Substitutions in a nanobody against an Ig-like domain-containing protein

The target is an Ig-like domain-containing protein from Characiphysae: MATASNEFKLIRPSDGERYNRSAVTLSCRLSPEISAVNMEIRWFKGTDCVCVYKDRHVTEGRGYEGRVSLFTQELERGNVSLQLRDCTRSDEGHYLCQVTDGDRTEEITVEMICKCS

The starting nanobody, numbered sequentially along its chain: DVQLVESGGGLVQPGGSLRLSCAASGFTSDIIIMSWFRQAPGKEREFIGAISVAGDTPYYAVSEKGRFTISRDNSKNTLYLQMNSLRPEDTAVYYCAARALYEEGGLFESEAYWGQGTLVTVSS

Structure prediction before any mutation:
Amino acid sequence: MATASNEFKLIRPSDGERYNRSAVTLSCRLSPEISAVNMEIRWFKGTDCVCVYKDRHVTEGRGYEGRVSLFTQELERGNVSLQLRDCTRSDEGHYLCQVTDGDRTEEITVEMICKCS
Amino acid sequence: DVQLVESGGGLVQPGGSLRLSCAASGFTSDIIIMSWFRQAPGKEREFIGAISVAGDTPYYAVSEKGRFTISRDNSKNTLYLQMNSLRPEDTAVYYCAARALYEEGGLFESEAYWGQGTLVTVSS
Repeated sequence: MATASNEFKLIRPSDGERYNRSAVTLSCRLSPEISAVNMEIRWFKGTDCVCVYKDRHVTEGRGYEGRVSLFTQELERGNVSLQLRDCTRSDEGHYLCQVTDGDRTEEITVEMICKCS
Repeated sequence: DVQLVESGGGLVQPGGSLRLSCAASGFTSDIIIMSWFRQAPGKEREFIGAISVAGDTPYYAVSEKGRFTISRDNSKNTLYLQMNSLRPEDTAVYYCAARALYEEGGLFESEAYWGQGTLVTVSS
């Protein structure tokens, strides 16, 4: 019997997310909605490491301690989005969402525009 | 030990094209991203784009979309930047960079390696 396929793509939700003014969500989801609990999730800004999830453990990048998080209870539904708190204009730019499941890696970029005030 | 050497810079007329190369040597298996940056006189260093080693997927700053192409030759450990339709505002020193990522003690240790840069001047 066949097991479930590990094929997936990464998407940005098309209906526009509502950003909290004290925190920005960088949206990244698996399509179809399969669990990412056992996957590796890496977020980068340019080449800087922002956040890594591996072996069910979240590690924050240097310079991002206390400002980033994942929605870990939503990983089982394929939501690998990053929350960035206390953003400034220096946080604006392109972020890479990288998700690895075994030998398969999928990536998308997500543009962040700070709406904090 | 780890070295990045850019080449291919020079003087080019507006509308022209130029291909930059970044030869990498002494690398460890921890390199996960290779990238291009530039710095115009009096300005902060600007991200152009990067390519992940694992996914081999280039991605770019929004402002550079469509004119610049990043590629990598894994067999030669060489990163390329193809620049087309060059404009005077593209005048800058162009830098190659690579990022190594290690996990130690519950935090990621990261190490960035930079080339010395290659000057691109776009002038008529």

Every structure and outcome here is a computed prediction, and none has been measured.

1. We begin with F108W in the binder's CDR3, where Phe108 rests against the target's Cys49, Val52 and Thr59. Predicted binding is essentially unchanged, so the starting design remains our baseline. The tryptophan lies against target Lys54 instead, and binder Glu109 loses its salt bridge to target Arg62. This patch seems to accommodate either aromatic ring.

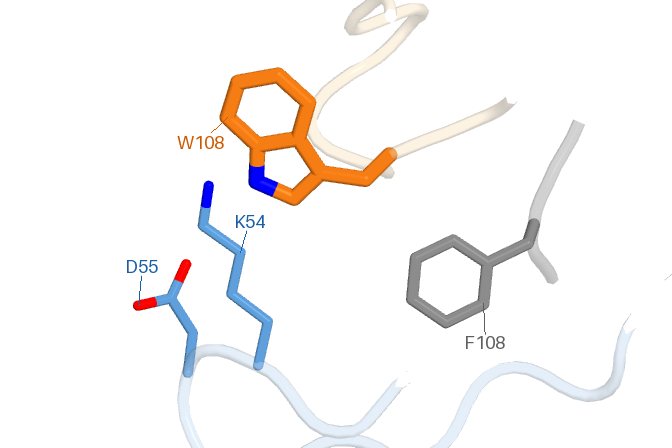
F108W near target Lys54 and Asp55, with the old binder laid onto the new pose, the old side chain gray, the new one orange and target residues blue. These views use one predicted model apiece and draw its polar contacts as dashes; the text follows the consensus of the predictions, so the two can differ.

2. Also in CDR3, A112V replaces an alanine that has no consistent contact with the target. Computed binding goes up sharply, and this variant becomes the baseline. Val112 packs against target Thr47, which binder Ser35 now both touches and hydrogen-bonds. Binder Thr57 gains a hydrogen bond to target Glu107, while binder Phe108 leaves target Cys49. The added methyl groups probably fill a gap beside Thr47 and help seat it.

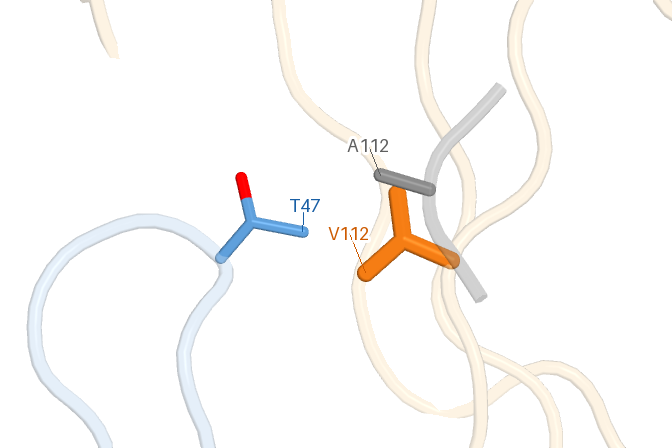
A112V beside target Thr47.

3. In CDR1, I32P changes an isoleucine that leans on target Phe44. The substitution is predicted to impair binding severely, and we keep the baseline. Proline still meets Phe44, and binder Asp30 gains a salt bridge to target Arg42, but target Thr47 loses its hydrogen bond with binder Ser35 and its contact with binder Val112. In this setting, the rigid proline may shift how the nanobody sits.

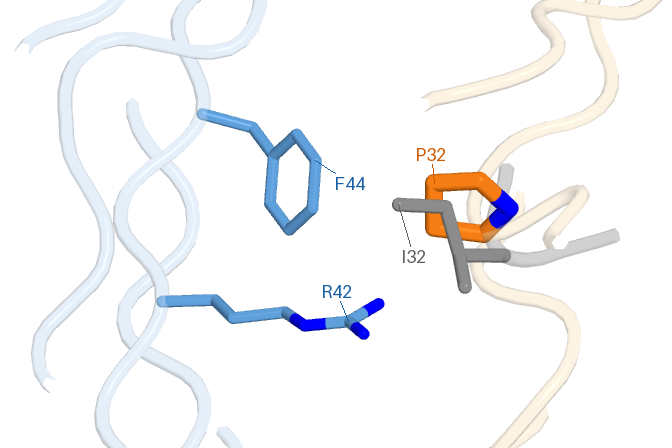
I32P with target Arg42 and Phe44.

4. Next door, binder Ile33 touches the target's Phe44 and Thr47, and the substitution is I33H. Predicted binding is greatly reduced, so isoleucine stays. The variant cannot be placed reliably on the target, leaving no new contacts to read. A flat, polar ring is plausibly a poor replacement for an aliphatic side chain against Phe44.

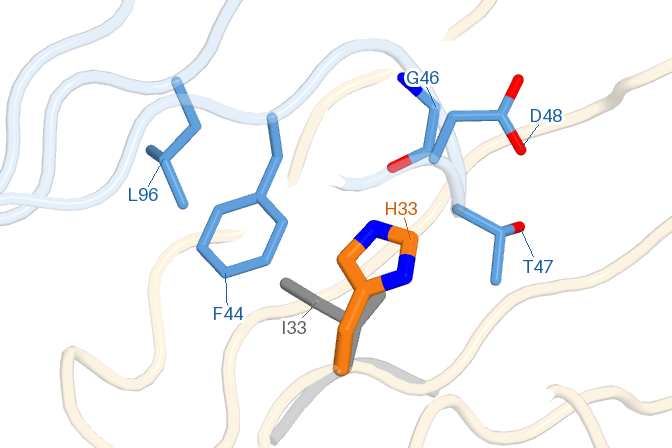
I33H laid onto the earlier design's pose, among target Phe44, Gly46, Thr47, Asp48 and Leu96.

5. Moving to CDR2, G55P replaces a glycine that only grazes the target's Thr105 and Glu107. Computed binding goes down steeply, and the baseline stands. No dependable complex emerges. Proline restricts the backbone and removes its amide hydrogen, either of which could disturb this loop.

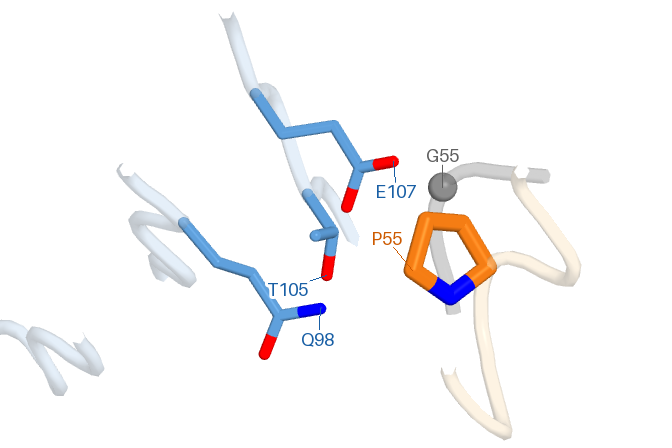
G55P near target Gln98, Thr105 and Glu107.

6. In the same loop, T57E alters a threonine that contacts target Leu96 and Glu107 and hydrogen-bonds to the latter. This is predicted to impair binding greatly and is not kept. The binding arrangement becomes uncertain, probably because a longer, negatively charged side chain replaces a hydrogen-bond donor facing the target's carboxylate.

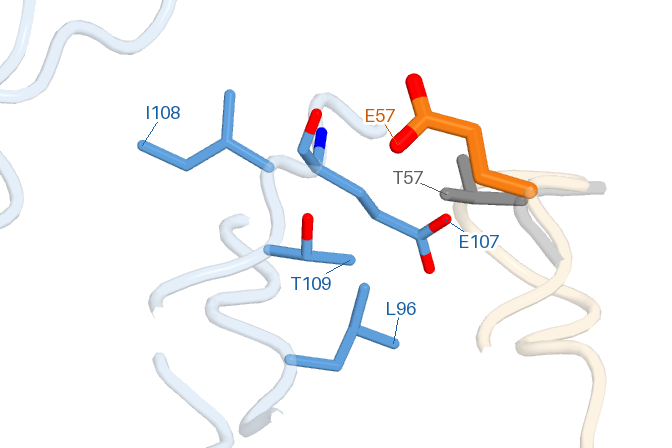
T57E laid onto the earlier design's pose, with target Leu96, Glu107, Ile108 and Thr109.

7. Back in CDR3, L107R changes a leucine that just brushes target Thr59. Predicted binding stays about level, and so we retain leucine. The arginine finds no lasting partner, and binder Ser35 loses its packing against target Thr47. Position 107 appears peripheral enough for a charge to remain in solvent.

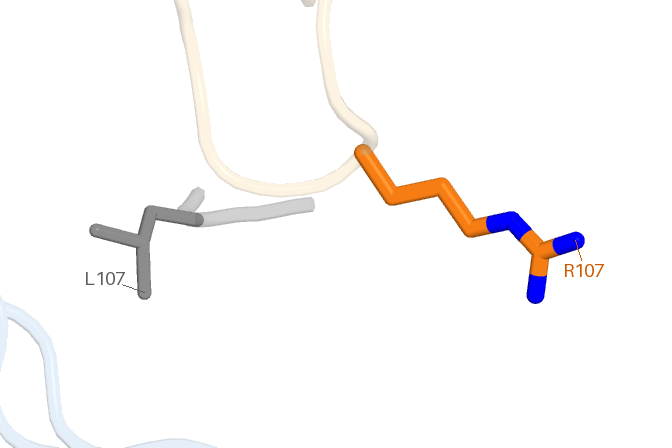
L107R with the old binder laid onto the new pose and no target residue close enough to draw.

8. S35N takes us to the CDR1 serine that touches and hydrogen-bonds to target Thr47. There is a large fall in computed binding, and serine stays. The variant has no well-defined position on the target. Asparagine can also form hydrogen bonds, so the likely difficulty is fitting its larger amide beside Thr47.

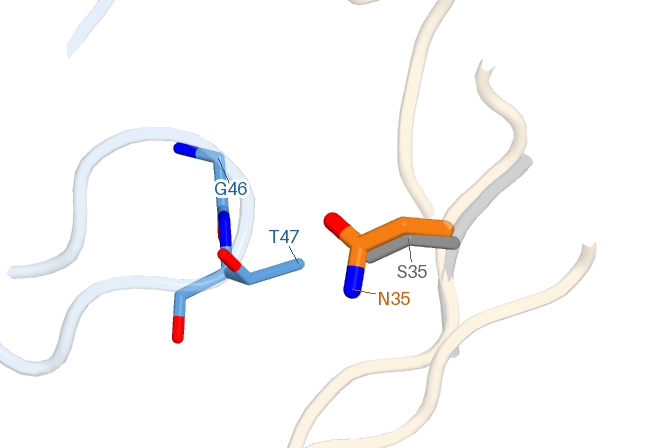
S35N next to target Gly46 and Thr47.

9. With G55D we return to the CDR2 glycine at the edge of target Thr105 and Glu107. Predicted binding is much reduced, leaving the baseline in place. The modelled complex is too uncertain to interpret, but repulsion from Glu107 is a reasonable inference, as it is for T57E.

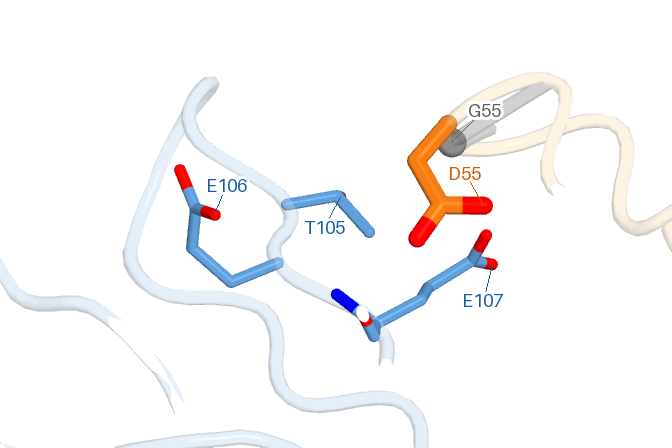
G55D laid onto the earlier design's pose, alongside target Thr105, Glu106 and Glu107.

10. R99L replaces a CDR3 arginine that hydrogen-bonds to the backbone of target Thr47, forms a salt bridge with target Asp48 and touches target Cys49. The substitution is predicted to improve binding and joins the baseline. Leu99 settles against the target's Phe44 and Thr47. Binder Leu101 gains contacts with target Arg42 and Cys49, and binder Tyr59 with target His94, although some packing on target Thr47 and Thr105 is lost elsewhere. Covering Phe44 with a nonpolar side chain may be worth more than the arginine's polar bonds, which must compete with water.

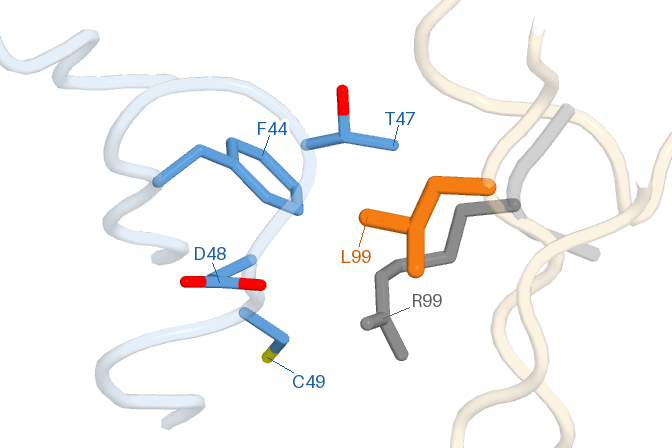
R99L among target Phe44, Thr47, Asp48 and Cys49.

11. A98S adds a hydroxyl to the neighboring CDR3 alanine, which has only a glancing contact with target Thr47. Computed binding hardly moves, and the substitution is not carried forward. Serine is just as marginal a contact. A backbone hydrogen bond appears between binder Tyr60 and target His94, while one between binder Ser110 and target Arg62 disappears. Either small residue seems to fit.

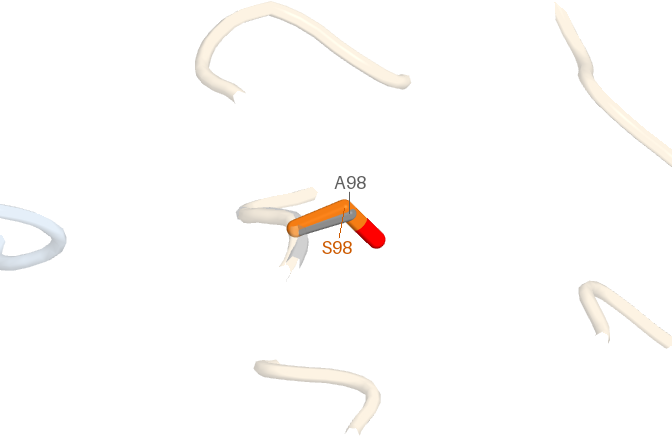
A98S, with no target residue near enough to be drawn.

12. V112S changes the CDR3 valine that sits against target Thr47. Predicted binding is strongly reduced, so valine remains. Serine scarcely reaches Thr47. The backbone hydrogen bonds change just as they do with A98S, where the outcome is neutral, which points to the side chain itself. Taken with alanine, this suggests that position 112 benefits from valine's nonpolar bulk.

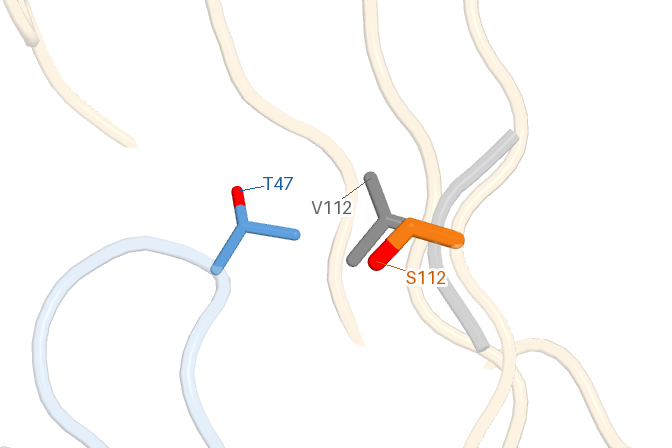
V112S beside target Thr47.

13. This variant combines I32P in CDR1 with G55L and P58T in CDR2. In the baseline, Ile32 contacts target Phe44, Gly55 makes a backbone hydrogen bond to target Glu107, and Pro58 skims target Thr109. Predicted binding is improved, and all three enter the baseline. Leu55 lies along the target's Thr105, Glu106 and Glu107, Pro32 stays on Phe44, and Thr58 remains marginal. Binder Asp30 again pairs with target Arg42. Leucine's added packing may contribute, but no substitution can be credited alone, and the contacts do not explain why I32P, so costly earlier, is accommodated here.

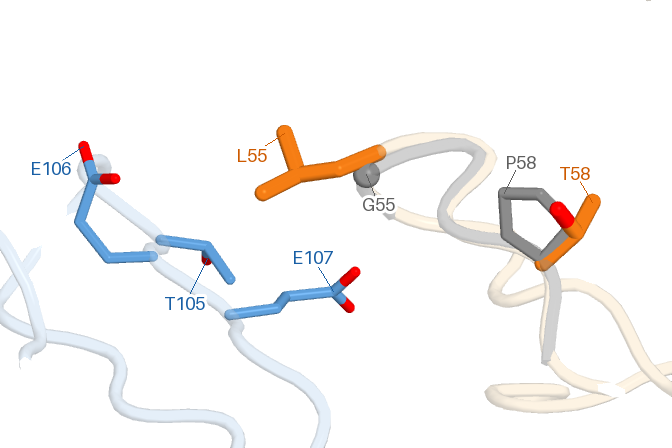
G55L and P58T, with target Thr105, Glu106 and Glu107.

14. L99V shortens the CDR3 leucine that now spans the target's Phe44, Thr47 and Cys49. We see little change in predicted binding, and leucine is retained. Valine keeps only Thr47, which loses its hydrogen bond with binder Ser35 and its contact with binder Val112. Meanwhile, binder Glu103 reaches target Thr59, and binder Leu107 reaches target Glu60 and Arg62. These gains further along the loop may offset the losses.

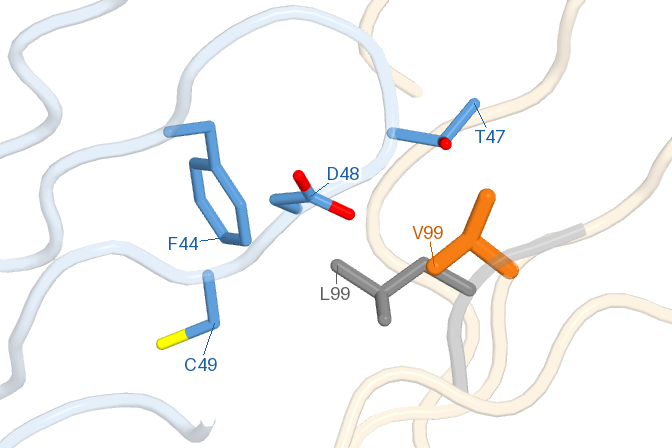
L99V with target Phe44, Thr47, Asp48 and Cys49.

15. T57S removes a methyl group from the CDR2 threonine that touches target Leu96 and hydrogen-bonds to target Glu107. Computed binding is about the same, and the baseline keeps threonine. Serine gives up Leu96 but nestles against Glu107 and preserves the hydrogen bond. Set beside T57E, this suggests that a small hydroxyl-bearing residue matters more than the methyl.

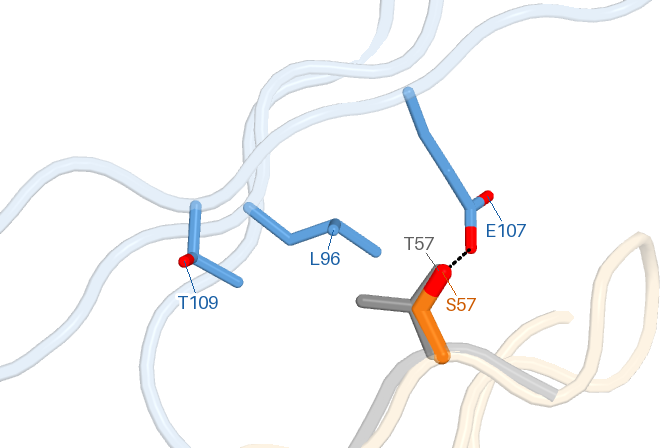
T57S near target Leu96, Glu107 and Thr109.

16. P32L, S52K and L101V together alter all three CDRs. Beforehand, Pro32 rests on target Phe44, Ser52 hydrogen-bonds to target Glu107, and Leu101 contacts target Arg42 and Cys49. The combination is predicted to impair binding heavily and is set aside. It yields no trustworthy arrangement on the target. Lysine may be too long for serine's place despite its complementary charge, but the three effects cannot be separated.

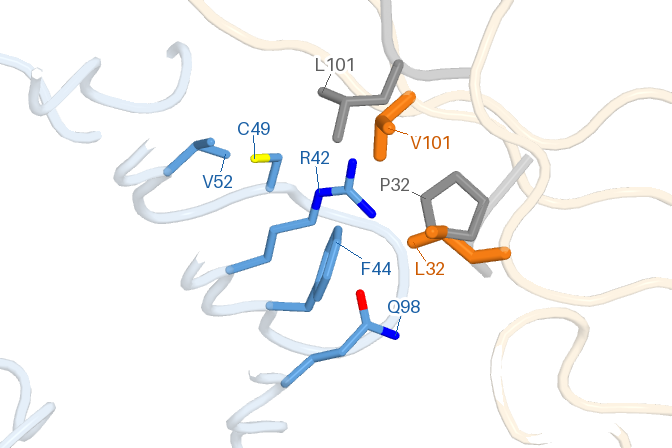
L101V and P32L among target Arg42, Phe44, Cys49, Val52 and Gln98.

17. Y59R replaces a CDR2 tyrosine that lies against the target's Gly46, His94, Leu96 and Thr109 and hydrogen-bonds to the Gly46 backbone. Computed binding goes down a long way, and tyrosine stays. The variant's placement is unreliable. Arginine can donate hydrogen bonds, but its flexible, charged side chain probably cannot reproduce the ring's fit across this patch.

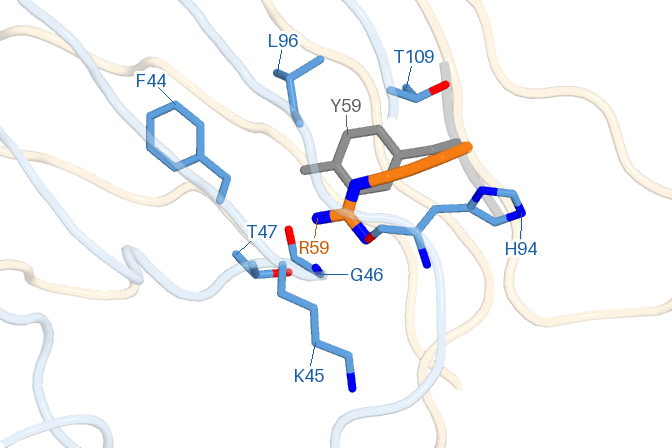
Y59R laid onto the earlier design's pose, with target residues including Gly46, His94, Leu96 and Thr109.

The best design overall carries I32P, G55L, P58T, R99L and A112V, and its predicted binding is greatly improved over the start: DVQLVESGGGLVQPGGSLRLSCAASGFTSDIPIMSWFRQAPGKEREFIGAISVALDTTYYAVSEKGRFTISRDNSKNTLYLQMNSLRPEDTAVYYCAALALYEEGGLFESEVYWGQGTLVTVSS

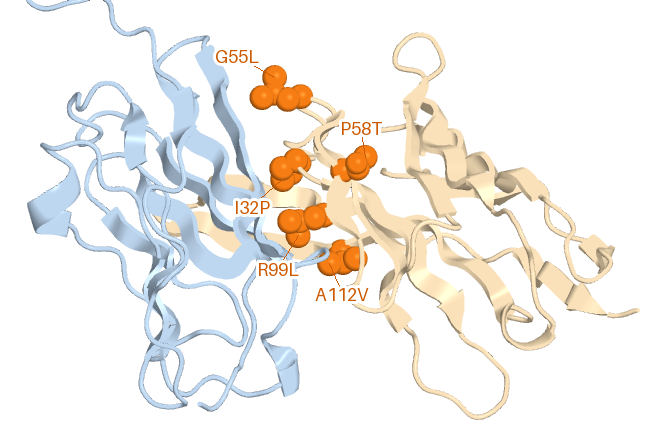
The whole final complex, with the target pale blue, the binder pale orange and side chains that differ from the start as orange spheres.

So what does this target want? The predictions favor close, mostly nonpolar packing around its Phe44, Thr47 and Cys49. On the binder, that means valine at 112, isoleucine at 33 and an aliphatic residue at 99, where leucine outdoes a salt-bridging arginine and valine does about as well as leucine. Serine is preferred to asparagine at 35, beside target Thr47.

Along the target's strands, the favored design offers small hydroxyl side chains at binder positions 52 and 57 to target Glu107, and a tyrosine at 59 that reaches from target Leu96 and Thr109 to the Gly46 backbone. Binder Leu55, Pro32 and Thr58 are supported only as a group, while positions 98, 107 and 108 each tolerate the substitution tried.

The predictions argue against acidic residues at binder positions 55 and 57 near target Glu107, proline at 55, histidine at 33, arginine at 59, and shrinking the valine at 112 to alanine or serine.